Fitting a nanobody to a WGR domain

The surface this nanobody covered ran across several strands, a short loop and one side of a helix in a WGR domain-containing protein from Methylothermaceae. It mixed aromatic and aliphatic side chains with exposed arginines.

Target sequence: MDTDAWVKLRWEKESRYYEAHLHQDLWGEWIVTRVWGRRGGRLGRVLHVPCPSRADGMKLLRQIDRTRQRHGYRCVRIDGPYSVNSG

Starting nanobody: QVQLQESGGGLVQAGGSLRLSCAASRSLSLDAIYNWYRQPPGMQRELVATITSLGVIKYADSVKGRFTISRDRARNTVYLQMNSLKPEDTGVYYCNAGEFDDEIDDLVDYWGQGTQVTVSS

Here is the predicted structure of the unmutated complex.
């Protein structure tokens, strides 16, 4: 089990994109960062969600992934260890 | 379309305790953040405590050790236990929550109407 790997997902639909980053801040605290906006634009919106652990962050990331797929977004990039067929 | 309703405010003597409740009309997402703010008489609204849906908790320095924020997921309710109350804790206490709303694909912010806390000397 890779207990410290970071994960980044990107989804796109028409002219819009969403990204979610499971990563750590400078103090080692786990965060899920959502970024979204229009493709090719310079400014997107950002939400940082502090997480008590990597496992809690991964739970949130999987929920985001399920929701993006339900809303018609297609995952176009996966960086890091991530499985789309989680149960 | 989420409604937040505060309760539990009132008049209490210094050194006393109160427990505020904030009930949400539905459960919020895992990325939701719940806050208690307060507005002292004649002053700006200030952040008191934060709890996220995943359980990360933060407090303003002025209330650390005296106030405890907690959450009951089954009841969609956030609590603020206020102990060792001081006159300077007097103000209107507001419940606030923010989440990513998947129906509009953007952030939304919800506020309660506030509950008065008065601490007499």
């Amino acid at each position: 089990m890779d207990t410290d790997a970071w994960v980044k997902l990107r989804w796109e639909k028409e002219s819009r994109y969403y990204e979610a980053h499971l990563h750590q801040d400078l103090w080692g605290e786990w965060i899920v960062t959502r970024v979204w906006g229009r493709r090719g634009g310079r400014l997107g919106r950002v939400l940082h969600v502090p997480c008590p652990s990597r496992a809690d962050g991964m739970k949130l990331l999987r929920q985001i992934d399920r929701t993006r797929q339900r809303h018609g977004y297609r995952c176009v990039r996966i960086d890091g260890p991530y499985s789309v067929n989680s149960g | 379309q989420v409604q937040l309703q505060e309760s539990g405010g009132g008049l209490v003597q210094a050194g006393g305790s109160l427990r505020l409740s904030c009930a949400a009309s539905r459960s919020l997402s895992l990325d939701a953040i719940y806050n208690w703010y307060r507005q002292p008489p004649g002053m700006q609204r200030e952040l008191v405590a934060t709890i996220t849906s995943l359980g990360v908790i933060k407090y303003a320095d002025s209330v650390k050790g005296r106030f405890t924020i907690s959450r009951d997921r089954a009841r969609n309710t956030v609590y603020l236990q206020m102990n060792s109350l001081k006159p300077e804790d007097t103000g209107v206490y507001y419940c606030n929550a923010g989440e990513f709303d998947d129906e509009i694909d953007d952030l939304v912010d919800y506020w309660g109407q506030g509950t008065q806390v008065t601490v007499s000397s």

All structures and binding outcomes here were computed, not measured. Residues were numbered sequentially along each chain, without an antibody numbering scheme. Every mutation was made in the binder, and each variant was built on and compared with the incumbent, the best design up to that point.

The first variant paired p.Ile33Leu in CDR1 with p.Leu54Tyr in CDR2. Ile33 had grazed the target's His48, while Leu54 had rested against its Cys51, Pro52 and Leu60. Predicted affinity turned out far lower. No reliable pose emerged. Tyrosine may have been too bulky for that site, though either mutation could have been responsible.

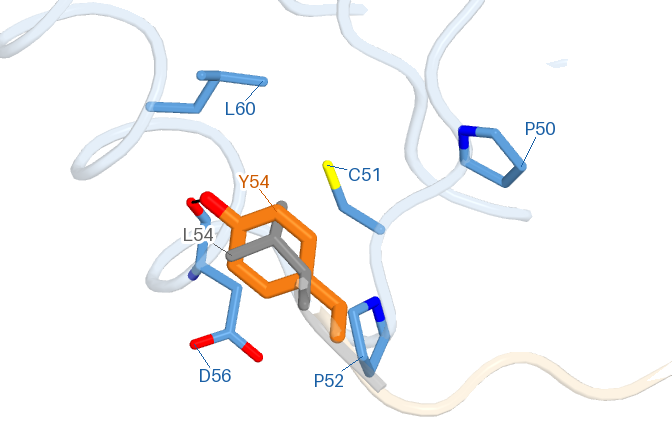
The site of p.Leu54Tyr, with the old side chain in gray, the new one in orange and target residues, including Cys51, Pro52 and Leu60, in blue. In every panel, a dashed line is a polar contact in that particular model; the text follows the consensus of the predictions, so the two can differ.

Next came p.Phe100Val, p.Asp102Leu and p.Asp105Leu in CDR3. Phe100 had lain against the target's Tyr18, Arg34 and Trp36, and both aspartates had formed salt bridges with its Arg68. With these present, the binder's predicted hold loosened greatly. The model could not place it confidently, plausibly because an aromatic ring and the charges complementing the arginine had gone together.

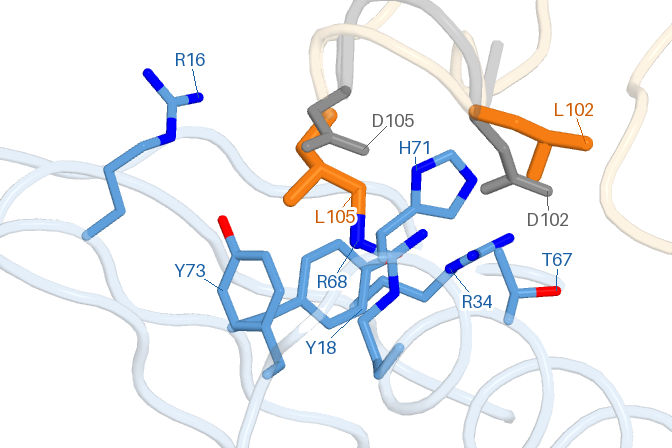
Mutations p.Asp102Leu and p.Asp105Leu near target Tyr18, Thr67, Arg68 and His71.

Mutations p.Leu30Asp and p.Leu54Asp replaced leucines that shared the target's Leu60, with Leu30 also touching its Lys59 and Gln63. The result was a large predicted loss of affinity. The pose became uncertain, perhaps because burying carboxylates against a leucine costs them their water and offers little in return.

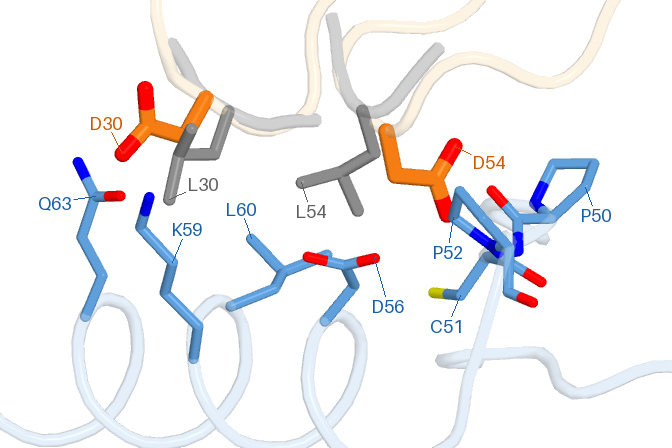
Mutations p.Leu30Asp and p.Leu54Asp, overlaid on the earlier pose, near target Cys51, Lys59, Leu60 and Gln63.

Another variant combined p.Val56Tyr with p.Phe100His. Val56 had sat on the target's Pro50, Cys51 and Pro52, and Phe100 on its Tyr18, Arg34 and Trp36. Introducing the pair raised predicted affinity, making this the incumbent. Both new residues kept those neighbors, and His100 added hydrogen bonds to target Tyr18 and Arg34. A ring that could both pack and hydrogen-bond probably suited this partly polar patch, although neither mutation was tested alone. Elsewhere, binder Leu54 lost contact with target Pro52, and binder Asp102 now paired with target Arg34.

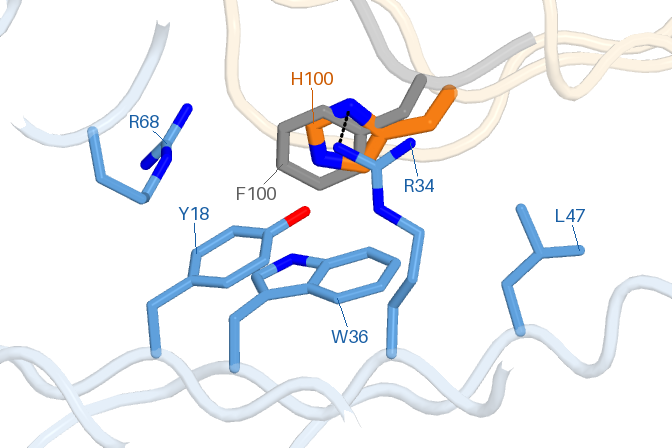
Mutation p.Phe100His beside target Tyr18, Arg34 and Trp36.

Then came p.Asp31Gly, p.Leu54Phe and p.Asp102Ser. Both aspartates had formed salt bridges with the target's Arg34, and Leu54 had touched its Asp56 and Leu60. With these changes, predicted binding weakened sharply. No dependable pose remained, and stripping the arginine of its acidic partners was a likely contributor.

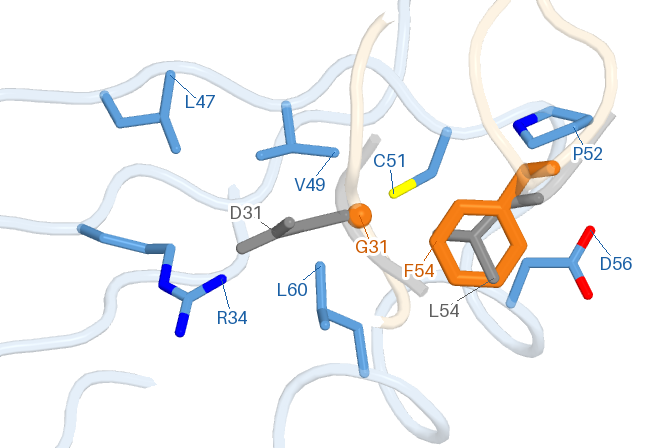
Mutations p.Asp31Gly and p.Leu54Phe near target Arg34, Cys51 and Leu60.

Mutations p.Ile33Lys, p.His100Leu and p.Asp106Pro altered a light contact with the target's His48 and Pro50, the hydrogen bonds to its Tyr18 and Arg34, and a salt bridge to its Arg45, respectively. The variant was predicted to be far inferior to the incumbent. Its placement was unresolved. Leucine could not supply histidine's hydrogen bonds, and proline both removed a charge and may have distorted CDR3.

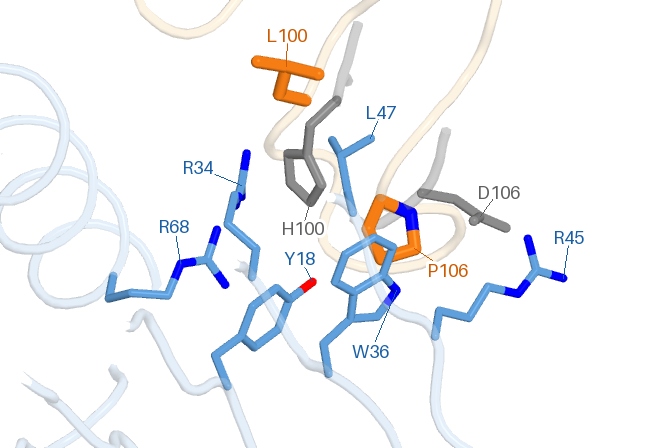
Mutations p.His100Leu and p.Asp106Pro near target Tyr18, Arg34, Trp36 and Arg45.

In CDR1, p.Ser29Pro accompanied p.Asp31Asn. Ser29 had made no lasting contact, whereas Asp31 had paired with the target's Arg34 and touched its Val49 and Leu60. Computed affinity came out much lower, with no trustworthy pose. Asparagine kept aspartate's size but not its charge, suggesting that the charge mattered, unless proline had upset the loop.

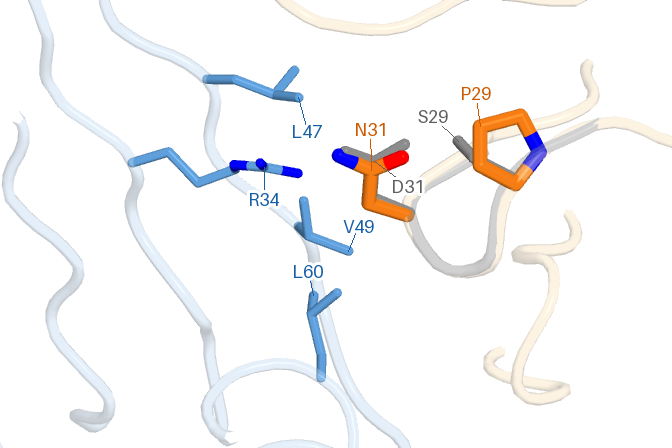
Mutations p.Ser29Pro and p.Asp31Asn, overlaid on the earlier pose, near target Arg34, Val49 and Leu60.

In CDR2, p.Leu54Phe was tried with p.Gly55Glu. Leu54 had met the target's Asp56 and Leu60, and Gly55 had brushed its Pro52. Given both mutations, the modelled grip slackened greatly. Phe54 kept the old contacts and also reached target Cys51 and Pro52, while Glu55 stayed marginal, so the contacts did not explain the loss. The loop may have needed glycine's backbone freedom.

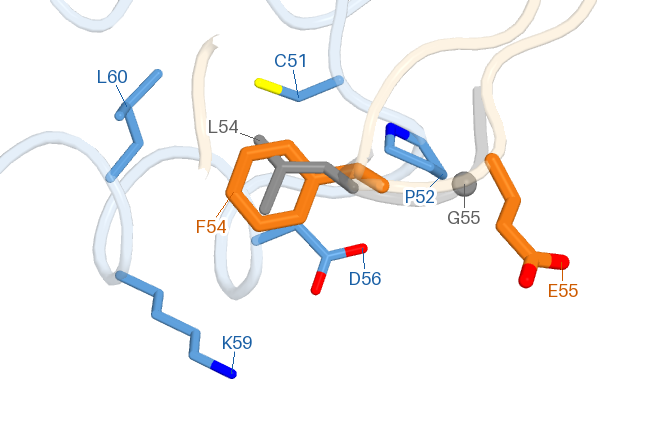
Mutations p.Leu54Phe and p.Gly55Glu beside target Cys51, Pro52, Asp56 and Leu60.

The next variant carried p.Tyr34Met, p.Tyr56Ala and p.His100Phe. Tyr34 had no steady contact, Tyr56 had covered the target's Pro50 to Pro52, and His100 had hydrogen-bonded to its Tyr18 and Arg34. This gave a predicted loss of affinity. Met34 made no steady contact either, and Ala56 retained its neighbors. Phe100 still packed but could not form the hydrogen bonds, a likely cost despite a new one between binder Asp106 and target Trp36.

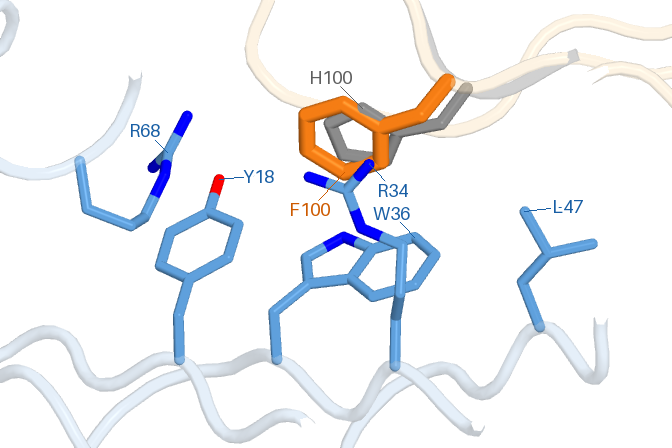
Mutation p.His100Phe beside target Tyr18, Arg34 and Trp36.

Mutations p.Gly55Val and p.Asp105Arg followed. Gly55 had skimmed the target's Pro52, while Asp105 had a salt bridge to its Arg68 and a backbone hydrogen bond to its Trp36. Introducing them lowered predicted affinity steeply and left no credible pose. Arginine facing arginine probably turned attraction into repulsion, and valine may have strained CDR2.

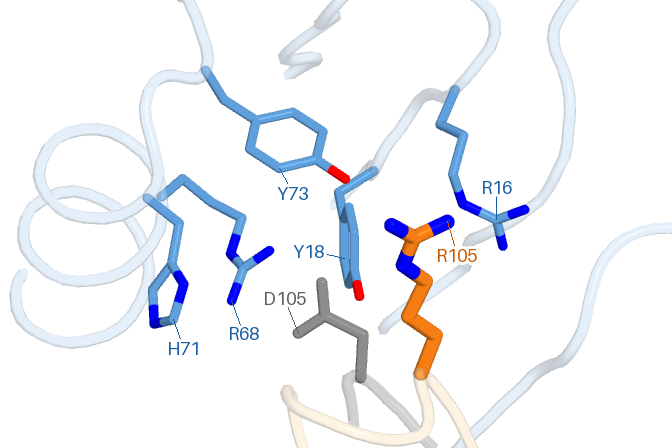
Mutation p.Asp105Arg near target Arg16, Tyr18 and Arg68.

Another variant joined p.Tyr56Ala to p.Gly98Arg and p.Glu99Leu. Tyr56 had lain on the target's Pro50 to Pro52, and neither CDR3 residue had made steady contact. With these mutations, predicted binding improved, and all were carried forward in a new incumbent. Ala56 held the same patch, Arg98 packed against target Leu47, and Leu99 grazed it. Binder Thr52 and Lys58 settled against target Pro50, with Thr52 hydrogen-bonding to its backbone. Alanine may have let CDR2 approach more closely, but it had also appeared in a losing variant, so it could not take the credit alone.

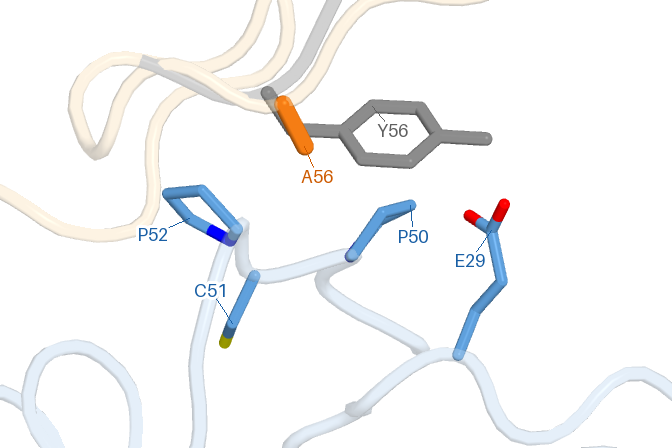
Mutation p.Tyr56Ala beside target Pro50, Cys51 and Pro52.

Next were p.Leu30Ile, p.Gly55Ala and p.Asp106Ser. Leu30 had leaned on the target's Lys59, Leu60 and Gln63, Gly55 had brushed its Pro52, and Asp106 had paired with its Arg45. These were expected to make the binder much poorer than the incumbent. No pose was convincing. Though the changes were modest in size, they altered branching, restricted the backbone and removed a charge, any of which could have mattered.

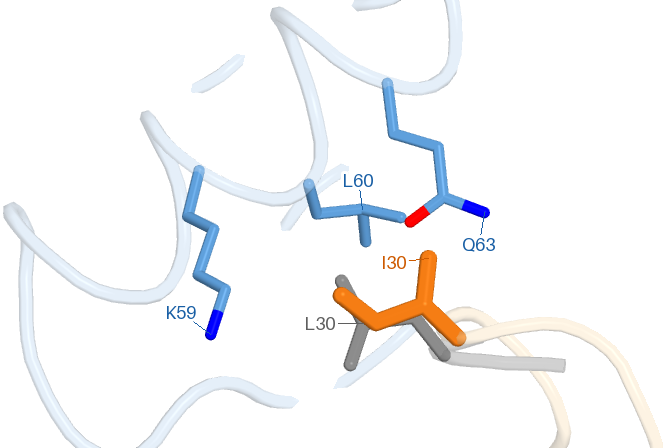
Mutation p.Leu30Ile beside target Lys59, Leu60 and Gln63.

Mutations p.Asp31Ala, p.Ile33Leu and p.Leu107Gln were tried together. Asp31 had paired with the target's Arg34, Ile33 now packed on its Leu47 and Val49, and Leu107 on its Trp36, Arg45 and Leu47. Predicted affinity proved far lower. Ala31 lost the salt bridge, both other replacements lost target Leu47, and binder His100 lost its hydrogen bonds. New polar contacts to target Arg68 and Tyr73 apparently could not compensate.

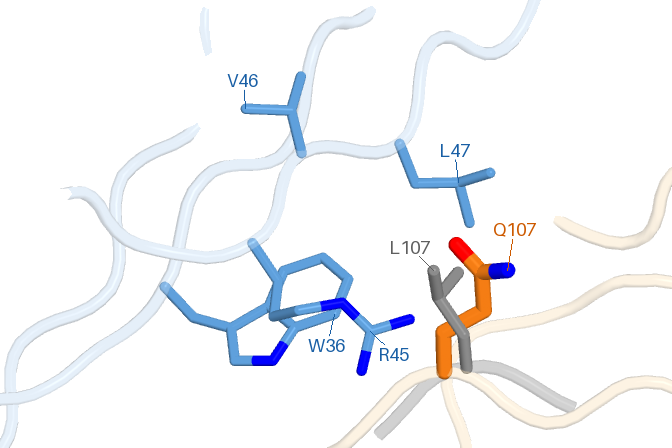
Mutation p.Leu107Gln beside target Trp36, Arg45 and Leu47.

A further variant combined p.Ile33Gln, p.His100Leu and p.Asp106Pro. The old residues had engaged the target's Leu47 and Val49, its Tyr18, Arg34 and Trp36, and its Arg45, respectively. With this set in place, the computed hold loosened drastically and the pose was undetermined. The same CDR3 pair had accompanied Lys33 earlier, making it a suspect, though both variants also put a polar residue at position 33.

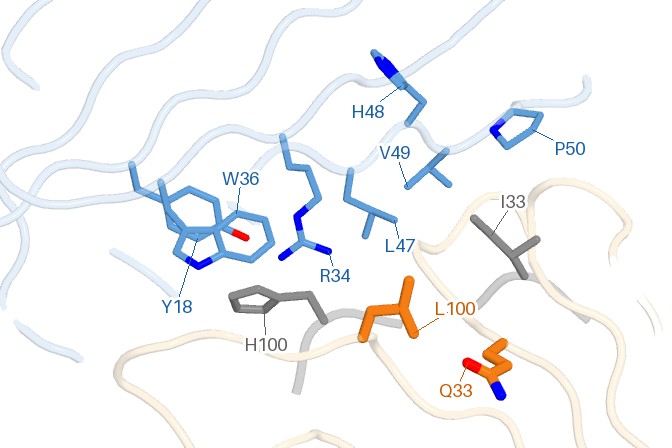
Mutations p.Ile33Gln and p.His100Leu near target Tyr18, Arg34, Leu47 and Val49.

Mutations p.Asp31Met and p.His100Trp replaced residues that had both bonded to the target's Arg34. The prediction was a large affinity loss. The model found no firm placement. Methionine could not form the salt bridge, and tryptophan was probably too large to reproduce histidine's geometry.

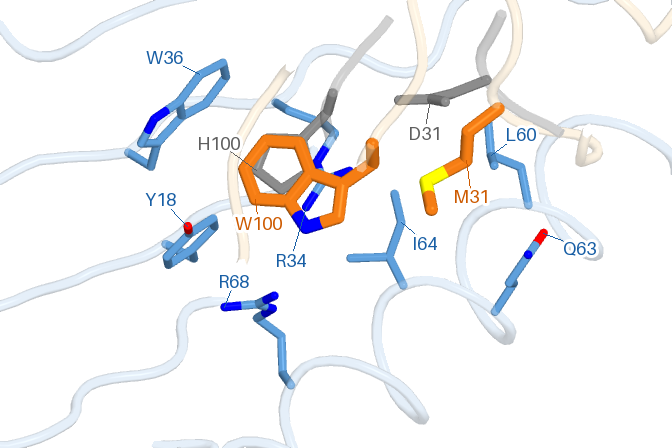
Mutations p.Asp31Met and p.His100Trp near target Tyr18, Arg34, Trp36 and Leu60.

Then came p.Leu54Trp, p.Lys58Arg and p.Asp102Gly. Leu54 had touched the target's Cys51, Asp56 and Leu60, Lys58 its Pro50, and Asp102 its Arg34 and Thr67. Introducing these greatly reduced predicted affinity, leaving no reliable pose. Crowding at position 54 and the lost salt bridge were both plausible causes.

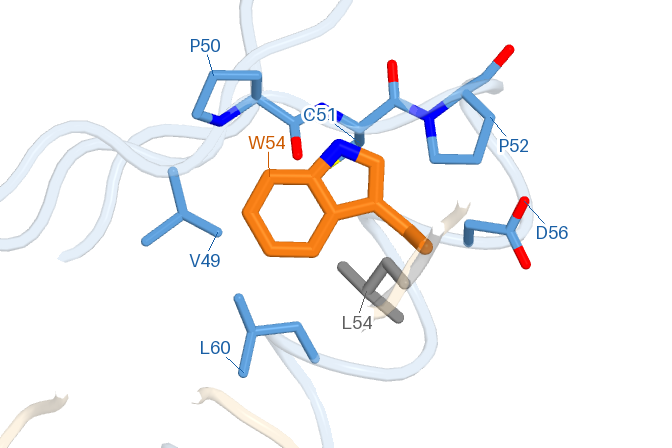
Mutation p.Leu54Trp, overlaid on the earlier pose, near target Cys51, Asp56 and Leu60.

The best design overall carried p.Val56Ala, p.Gly98Arg, p.Glu99Leu and p.Phe100His. It had a confidently modelled interface and was predicted to bind far better than the starting nanobody.

Its sequence: QVQLQESGGGLVQAGGSLRLSCAASRSLSLDAIYNWYRQPPGMQRELVATITSLGAIKYADSVKGRFTISRDRARNTVYLQMNSLKPEDTGVYYCNARLHDDEIDDLVDYWGQGTQVTVSS

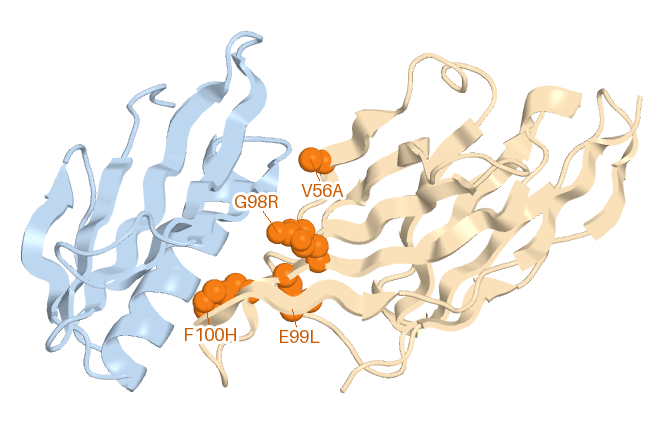
The whole complex, with the target in pale blue, the binder in pale orange and side chains that differ from the start as orange spheres.

Because mutations always came in groups, the preferences at single positions remained inferences. The predictions favored acidic side chains facing the target's arginines: binder Asp31 and Asp102 at Arg34, Asp105 at Arg68, and Asp106 at Arg45. They favored histidine at binder position 100, packing on target Trp36 while hydrogen-bonding to Tyr18 and Arg34. Aliphatic residues suited the greasy patches, with binder Leu30 and Leu54 on target Leu60, and binder Ile33 and Leu107, joined by Arg98, on target Leu47. Around target Pro50, alanine sufficed at binder position 56, alongside Thr52 and Lys58. The predictions disfavored variants that removed those aspartates, replaced Gly55 or His100, put an aromatic ring at position 54, or set polar side chains in place of the aliphatic contacts.